Q: What is the target?

A: It is (S)-benzoin forming benzil reductase, an enzyme that reduces benzil to benzoin. The binder is a nanobody, numbered sequentially along its chain. All structures and outcomes described here are model predictions, plausible but untested by experiment.

Q: Here are the sequences.

Target: MNYLIITGGTRGLGEEIVKSFAKEDTHIISIARGENQELQALVEARGGKFTPIQFDLADIEKVENLMEEVFHRIDKKSANSIHLVNNAGIVAPIKPIERCEAEEIIKSQHVNLVAPMLMISSFCKMTASLHCEKRVINVSSGAAKRPIFGWSSYGSSKAGLDLFSQGAALDQEKTEHPVKVLSFYPGIMDTDMQAEIRSSAKEDFINVETFQNYKEEGKLLPPKQVAEVVVQLLETDSFPNGEVVAVQDYL

Starting nanobody: DVQLVESGGGLVQAGGSLRLSCAASGFTIREATMYWGRQAPGKGREWVSGIFAGGDETAYASSVKGRFTISRDNAKNTLYLQMNNLKPEDTALYYCVKRSYGGDGDGSDGPVEDYWGQGTQVTVSS

Predicted structure:
């Protein structure tokens, strides 16, 4: 049995990752606020298993209990692989720092950074004795590499996630059965997240026209193509452990 | 300004057939994941069948598999549900639904806000 634990797996990139991973002898544990019964039916029709768990990642105090629930659904003795994809995130707030509400900033960090950190920590603890392949891919962003006007919360959360991924990979190298961890930059995709960015007022997000031009010029990546790269990274013999990788390097 | 207008419901005897239509506007139906939901009197909403964005992959609830067929006509921007061998338990208000791109799918974790039509009534007499 090959297990995939995924956050945000019911729509967009996450949905396409699930579709690309699903086959016989797969068990997908989807952590999301919403339902996707067509995705569940598709996975089951391919001979896989789909376990939806409704959960709000902003509830960081409950993440450890969530991971206990997740691992109750995993047969650790018979697992061939157990993988975690931290895909869920939010782009808000998109506005200058002086116009952000404290609650918006806090939620951004909780969803994009703290929840993944707690999930990785729990994942490493709960798989420490297992000999199977154990991989974590954290969906990050190129926004982590440089400041962008109006995007300080999002960019900082992804920069923190990149450093945490590198640190977790380093720590795991000292263990008998290491979890391998990387950060992944998915590029500019045709998604609702990109539509939210494009709907920003110019005074909140000076670069809004640049993102509108990406759509108009046909430069957006199909989520299916990006998802195929993620699954390739989960299944490769040469996982780039502790690295920050971009989808463009695999296209 | 997403709009979904269902039609084709009605009264039919058990074993009969109906075809539901959903005229969509405000978006390109080929690029959206669409599904049919239904709600029987006194019960919650039930997912019936879906068709994925960008292709013709489809999925069905076990209760309707082999009897119902979801399809779309991209030129007419219209979703269909062909319902054959109808049973009294298929009696429900049938909704056309556009799956929202927001929420959990693109690294976002927010509320799920699918777009629902007004529904069309299907009544199957025994």
């Amino acid at each position: 049995m090959n297990y995939l634990i995924i956050t945000g797996g019911t729509r967009g990139l996450g949905e396409e990752i699930v579709k690309s991973f699903a086959k016989e002898d797969t068990h997908i544990i989807s952590i999301a606020r919403g339902e996707n019964q067509e995705l569940q039916a598709l996975v089951e029709a391919r001979g896989g298993k789909f376990t939806p768990i409704q959960f709000d990642l902003a509830d960081i105090e409950k993440v450890e209990n969530l991971m206990e629930e997740v691992f109750h659904r995993i047969d650790k003795k018979s697992a061939n692989s157990i993988h975690l994809v931290n895909n869920a995130g939010i782009v808000a707030p998109i506005k200058p720092i002086e116009r952000c509400e404290a609650e918006e900033i806090i939620k951004s960090q909780h969803v994009n950074l703290v929840a993944p950190m707690l999930m990785i920590s729990s994942f490493c603890k709960m798989t420490a004795s297992l000999h199977c392949e154990k991989r974590v891919i954290n969906v990050s962003s190129g926004a982590a590499k440089r400041p962008i006007f109006g995007w300080s919360s999002y960019g900082s959360s992804k920069a923190g996630l990149d450093l945490f991924s590198q640190g977790a990979a380093l720590d795991q190298e000292k263990t008998e059965h290491p979890v391998k961890v990387l950060s992944f930059y998915p590029g500019i995709m045709d998604t609702d997240m990109q539509a939210e960015i494009r709907s920003s007022a110019k005074e909140d997000f000076i670069n809004v026209e640049t993102f509108q031009n990406y759509k108009e010029e046909g430069k957006l990546l199909p989520p299916k193509q990006v998802a195929e790269v993620v699954v390739q990274l989960l299944e490769t013999d040469s996982f780039p452990n502790g690295e920050v990788v971009a989808v463009q390097d695999y296209l | 300004d997403v709009q979904l207008v269902e039609s084709g419901g009605g009264l039919v005897q058990a074993g009969g057939s109906l075809r539901l239509s959903c005229a969509a506007s405000g978006f390109t139906i080929r690029e959206a994941t669409m599904y049919w939901g239904r709600q029987a009197p006194g019960k919650g909403r039930e997912w019936v069948s879906g068709i994925f964005a960008g292709g013709d992959e489809t999925a069905y609830a076990s209760s309707v598999k082999g009897r119902f067929t979801i399809s779309r006509d991209n030129a007419k921007n219209t979703l269909y549900l062909q319902m054959n061998n109808l049973k009294p338990e298929d009696t429900a208000l049938y909704y056309c639904v556009k799956r929202s791109y927001g929420g959990d799918g693109d690294g976002s974790d927010g509320p799920v806000e699918d777009y629902w039509g007004q529904g069309t009534q299907v009544t199957v007499s025994s």

Where does the nanobody sit?

A: Its CDR1, CDR2 and framework Trp47 meet a helical face that includes the target's Lys19, Glu38, Leu42 and Arg46. CDR3 reaches into the target's loops around Arg11, Arg33 and Gly89. Each variant is built on, and compared with, the best design so far, the incumbent.

Q: What does R99N do in CDR3?

A: Predicted affinity decreases. The binder's Arg99 forms a salt bridge with the target's Glu38 and a hydrogen bond to the backbone of Glu35. Asparagine is shorter and neutral, so it probably cannot replace that pairing, and the variant has no reliable placement.

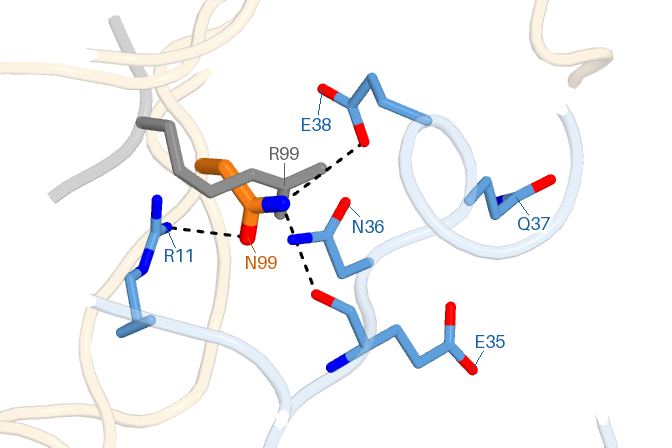
R99N near the target's Glu35 and Glu38, with the old side chain gray, the new one orange and target residues blue. The close-ups each come from a single predicted structure, whose polar contacts are dashed; only those that persist from model to model count as bonds in the text.

Q: And S108R, further along that loop?

A: Predicted binding is improved, making this the incumbent. Ser108 only grazes the target's Gly89 and Met193, whereas Arg108 forms a backbone-to-backbone hydrogen bond with Gly89. The pose shifts, bringing the binder's Asp109 against the target's Gly8 and Ala32 while Arg99 and Asp104 give up some contacts. The new bond needs no arginine side chain, so the benefit may come from repositioning the loop.

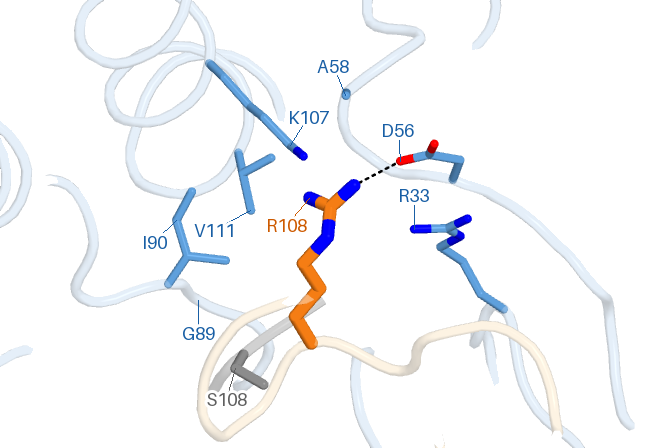
S108R among the target's Arg33, Asp56, Gly89 and Ile90.

Q: How does G107I fare?

A: It underperforms in silico. The binder's Gly107 just brushes the target's Gly89, and with isoleucine the model cannot settle on a pose. A branched side chain may be hard to accommodate in the loop as it stands.

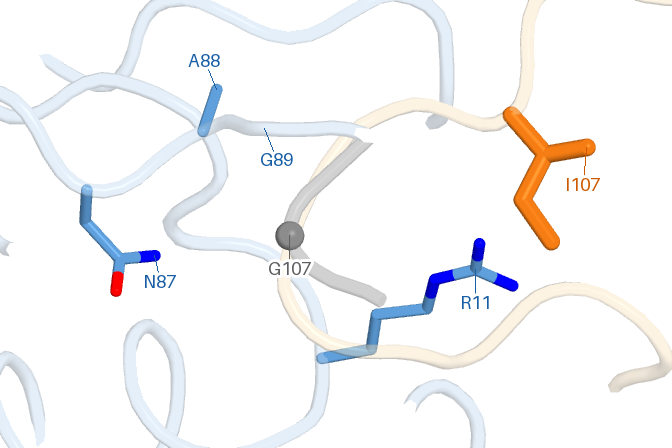
G107I laid onto the earlier pose, beside the target's Asn87, Ala88 and Gly89.

Q: What about R99V+Y101L?

A: Predicted affinity decreases sharply, and no dependable pose emerges. Valine cannot make Arg99's salt bridge to the target's Glu38. Leucine replaces the binder's Tyr101, which rests against the target's Arg11 and hydrogen-bonds to the Glu35 backbone. Either substitution could contribute.

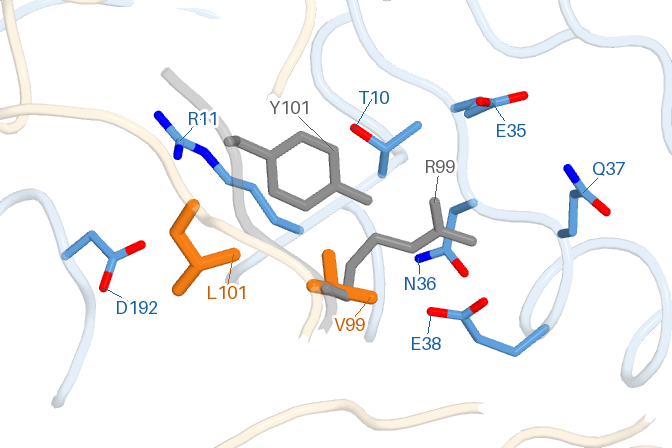
R99V+Y101L laid onto the earlier pose, near the target's Arg11, Glu35 and Glu38.

Q: What follows from D109I?

A: It is predicted to diminish binding. Asp109 lies against the target's Gly8, Ala32 and Arg33; Ile109 instead touches Ile90 and hydrogen-bonds to Arg33 through its own backbone. The pose moves, the binder's Arg108 loses its bond to Gly89, and Arg99 approaches the target's like-charged Arg11. These costs may outweigh the new hydrophobic contact.

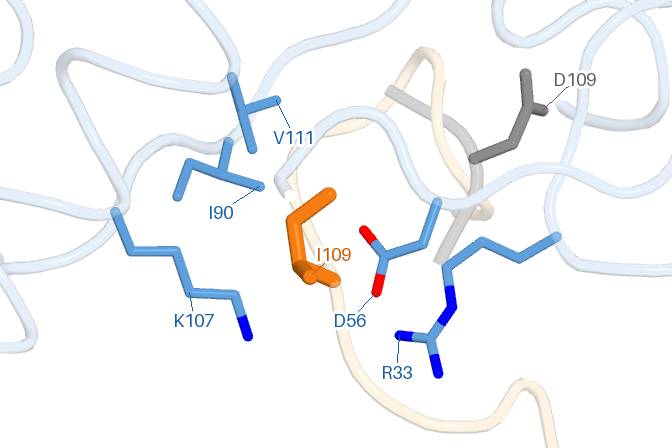
D109I near the target's Arg33 and Ile90, with the old binder laid onto the new pose.

Q: What happens with F52L in CDR2?

A: Predicted binding is greatly reduced, and the placement becomes uncertain. The binder's Phe52 nestles among the target's Glu15, Lys19, Glu38, Leu39 and Leu42. Leucine is also hydrophobic, but probably lacks the broad, flat surface that spans this patch.

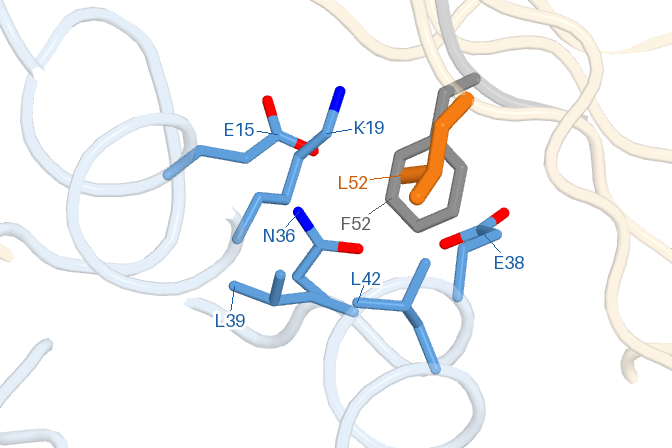
F52L among the target's Glu15, Lys19, Glu38, Leu39 and Leu42.

Q: And D106V in CDR3?

A: Predicted affinity decreases. Asp106 makes only glancing contact with the target's Arg11, Gly89, Ile90 and Glu196, while Val106 settles against Ala88. In the shifted pose, the binder's Asp109 gains a salt bridge to the target's Lys107 but leaves Gly8 and Ala32, and Arg108 loses its Gly89 bond. The trade appears unfavorable.

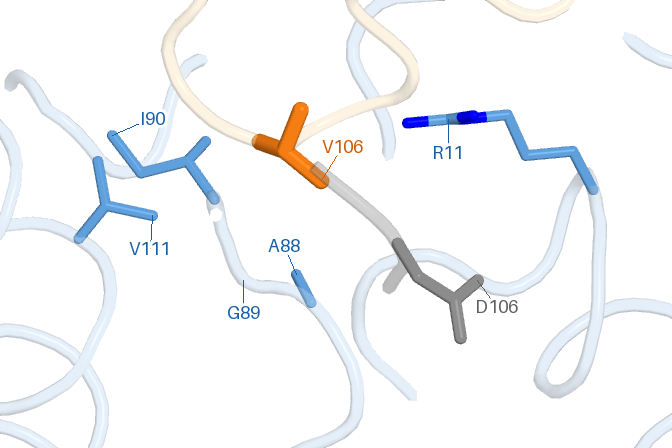
D106V near the target's Ala88, Gly89 and Ile90, with the old binder laid onto the new pose.

Q: How does E57Y+G110N compare?

A: It underperforms badly in silico, with no trustworthy pose. The binder's Glu57 makes salt bridges to the target's Lys19 and Arg46 and touches Leu42; tyrosine removes that charge. Asparagine also adds bulk where Gly110 skims the target's Arg33 and Gly34. The two effects cannot be separated.

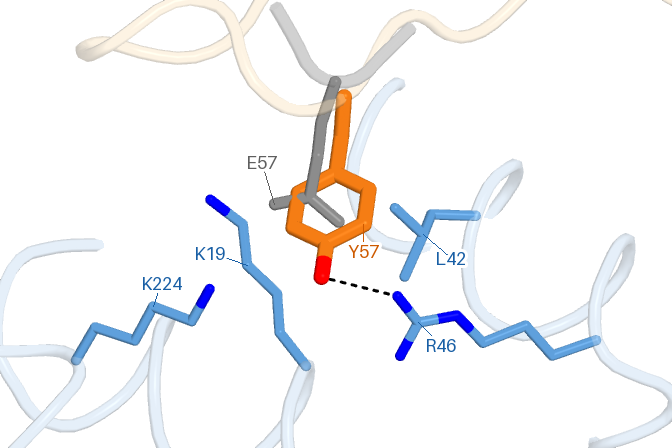
E57Y beside the target's Lys19, Leu42 and Arg46.

Q: What about F52Y?

A: Predicted affinity decreases steeply, and the model finds no convincing placement. Tyrosine keeps the ring but adds a hydroxyl, which may be crowded or poorly solvated near the target's Leu39 and Leu42. Together with F52L, this suggests a patch closely matched to phenylalanine.

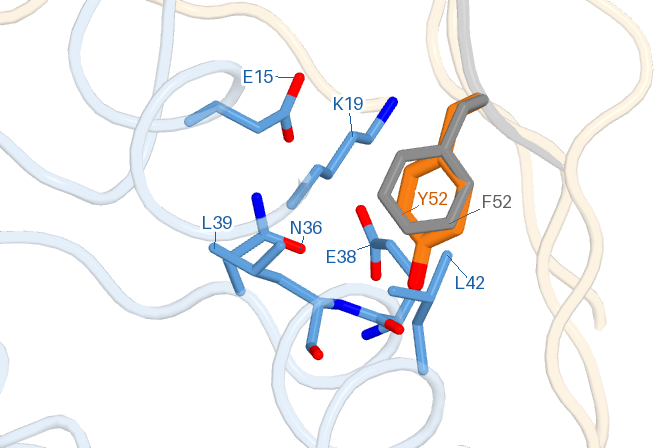
F52Y laid onto the earlier pose, among the target's Glu15, Lys19, Leu39 and Leu42.

Q: What does D106Y+G107I+R108N do?

A: It is predicted to boost binding greatly, and becomes the incumbent. Where Asp106 hardly engages, Tyr106 lies against the target's Arg33, Ile90, Lys107 and Val111, hydrogen-bonds to Asp56, and bonds through its backbone to Arg11. Ile107 takes over Arg108's backbone bond to Gly89 and contacts the target's Ile90, Val91, Tyr154 and Met193. Asn108 tucks against the target's Gly8 and Asn87, hydrogen-bonding to Asn87 and the Leu13 backbone. The binder's Asp109 leaves Gly8 but gains a salt bridge to Arg33.

No single substitution can take the credit here. Since G107I alone lowers predicted affinity, its value seems to depend on its neighbors.

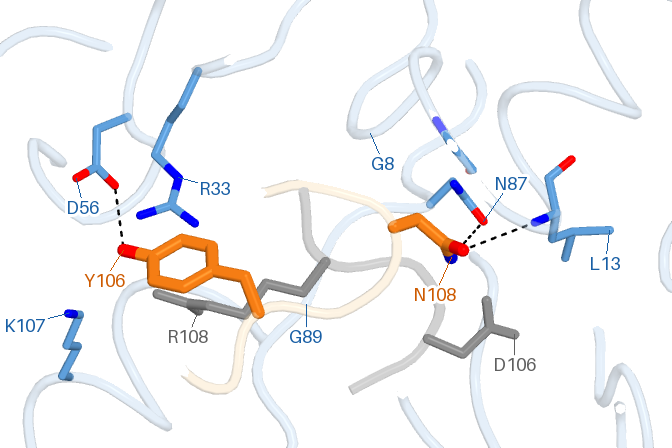
D106Y and R108N near the target's Gly8, Arg33, Asp56 and Asn87, with the old binder laid onto the new pose.

Q: And G102L+P111I?

A: This variant outperforms the incumbent in silico and replaces it. Ile111 leans on the target's Arg33, which Pro111 scarcely reaches. Gly102 grazes the target's Arg11, but Leu102 makes no lasting contact. The binder's Asn108 gains a bond to the Asn87 backbone, while Tyr101 loses its bond to Glu35. Better packing on Arg33 is a plausible cause, though neither substitution is isolated.

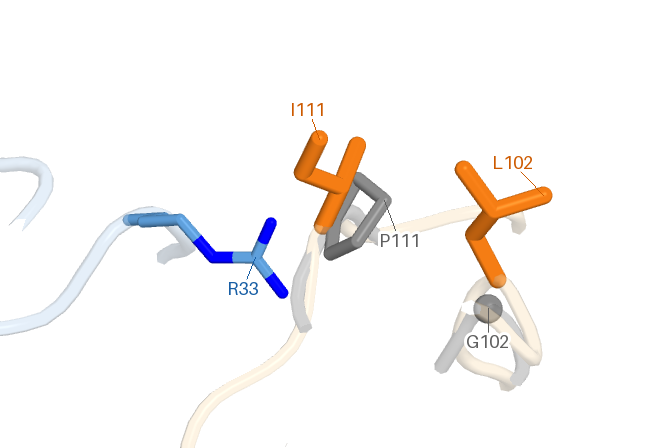
G102L+P111I with the target's Arg33.

Q: What comes of G50T+R99W+D104P?

A: Predicted binding is heavily reduced, and the pose is unresolved. Two of the binder's salt bridges become impossible: Arg99 to the target's Glu38, and Asp104 to its Arg33. Threonine also adds bulk in CDR2, where Gly50 sits close to Glu38. Any of these could matter.

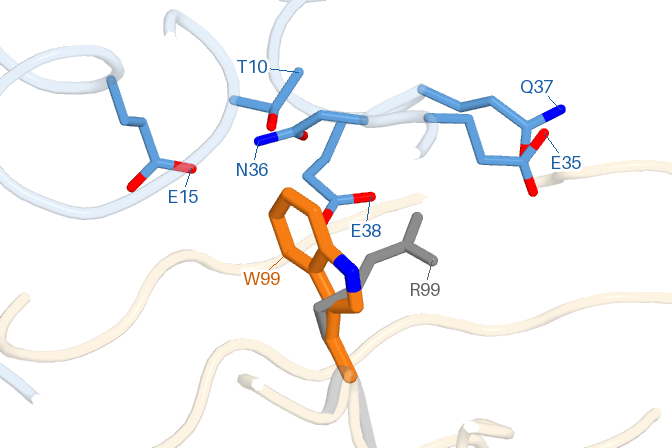
R99W laid onto the earlier pose, near the target's Glu15, Glu35 and Glu38.

Q: How about T33Y+Y106W?

A: Predicted affinity decreases markedly, with no credible pose. In CDR1, tyrosine may crowd the target's Glu38, which Thr33 touches. Tryptophan is larger than the binder's Tyr106 and lacks its hydroxyl, the likely partner of the target's Asp56. Either could be responsible.

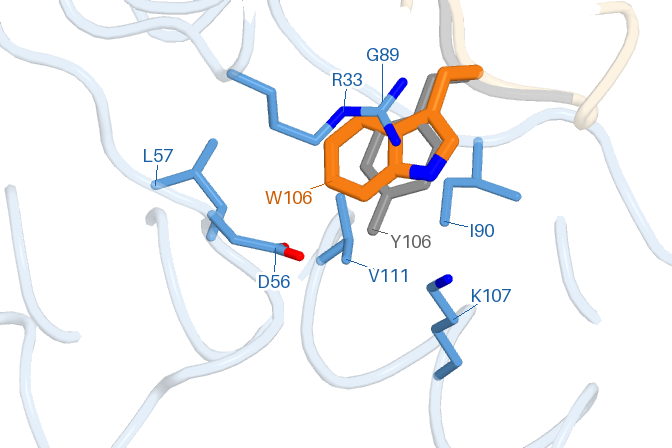
Y106W among the target's Arg33, Asp56, Ile90, Lys107 and Val111.

Q: And Y106Q+I111F?

A: The pair is predicted to diminish binding strongly, and cannot be placed reliably. Glutamine can hydrogen-bond but has no ring to lay against the target's Arg33, Ile90 and Val111. Phenylalanine may also fit Arg33 less well than the binder's Ile111 does.

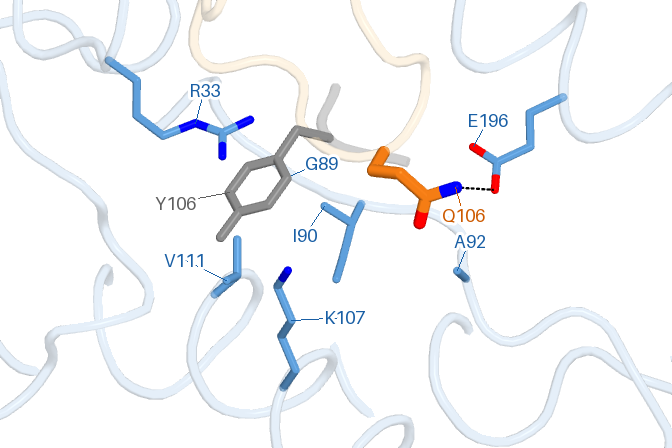
Y106Q near the target's Arg33, Ile90, Lys107 and Val111.

Q: What does Y106E+D109Y+G110Y give?

A: Predicted binding is much reduced, again without a clear pose. Glutamate removes the Tyr106 ring and could put a negative charge near the target's Asp56. Tyr109 cannot keep Asp109's salt bridge to Arg33, and Tyr110 may disturb Gly110's backbone bond to the target's Gly34. Their separate shares are unknown.

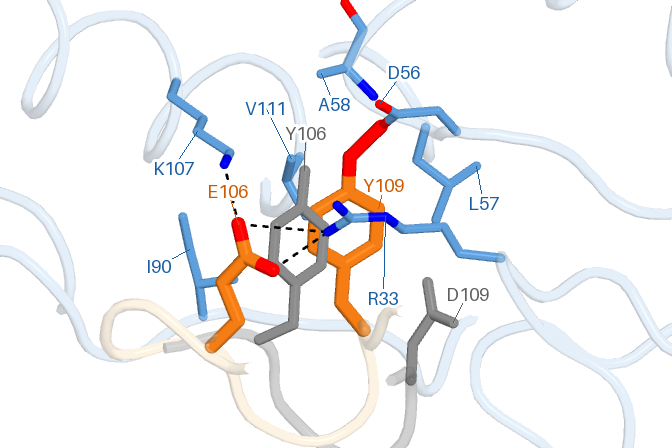
Y106E and D109Y near the target's Arg33, Asp56 and Lys107.

Q: What about I107G?

A: Predicted affinity decreases substantially. Gly107 makes a backbone hydrogen bond to the target's Arg11, but loses isoleucine's bond to Gly89 and its packing with Ile90, Val91, Tyr154 and Met193. The binder's Asn108 trades Gly8 and Leu13 for Ala88, Gly89 and Met193, and Gly105 loses its backbone bond to the target's Val91. This isolates Ile107, which in this loop appears both to fill a hydrophobic pocket and to hold its neighbors in place.

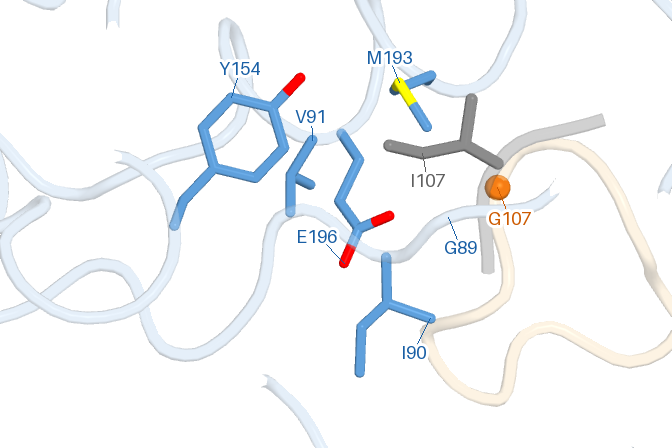
I107G beside the target's Gly89, Ile90, Val91, Tyr154 and Met193.

Q: Which design is best overall?

A: The one carrying G102L+D106Y+G107I+S108N+P111I relative to the start, which it far outperforms in silico, with a confidently modelled interface.

Its sequence: DVQLVESGGGLVQAGGSLRLSCAASGFTIREATMYWGRQAPGKGREWVSGIFAGGDETAYASSVKGRFTISRDNAKNTLYLQMNNLKPEDTALYYCVKRSYLGDGYINDGIVEDYWGQGTQVTVSS

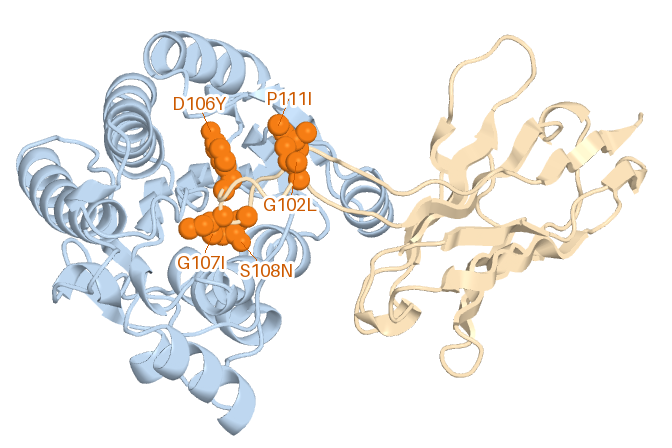
The whole final complex, with the target pale blue, the binder pale orange and side chains that differ from the start as orange spheres.

Q: What does this target want from a binder?

A: On the helical face, the predictions favor phenylalanine at binder position 52 and arginine at 99, opposite the target's Glu38. An acid at 57 complements the target's Lys19 and Arg46, though it is never changed alone.

In CDR3 they favor Tyr106, Ile107 and Asn108 as a unit: a ring that can hydrogen-bond to the target's Asp56, a branched hydrophobe beside its Val91 and Met193, and a small polar side chain at its Asn87. The binder's Asp104, Asp109 and Ile111 surround the target's Arg33 with negative charge and nonpolar surface.

They disfavor removing these charge pairs, making even conservative swaps at 52, and adding Ile107 without its accompanying substitutions. Replacing Tyr106 or enlarging Gly110 also looks risky, although that evidence comes only from combined substitutions.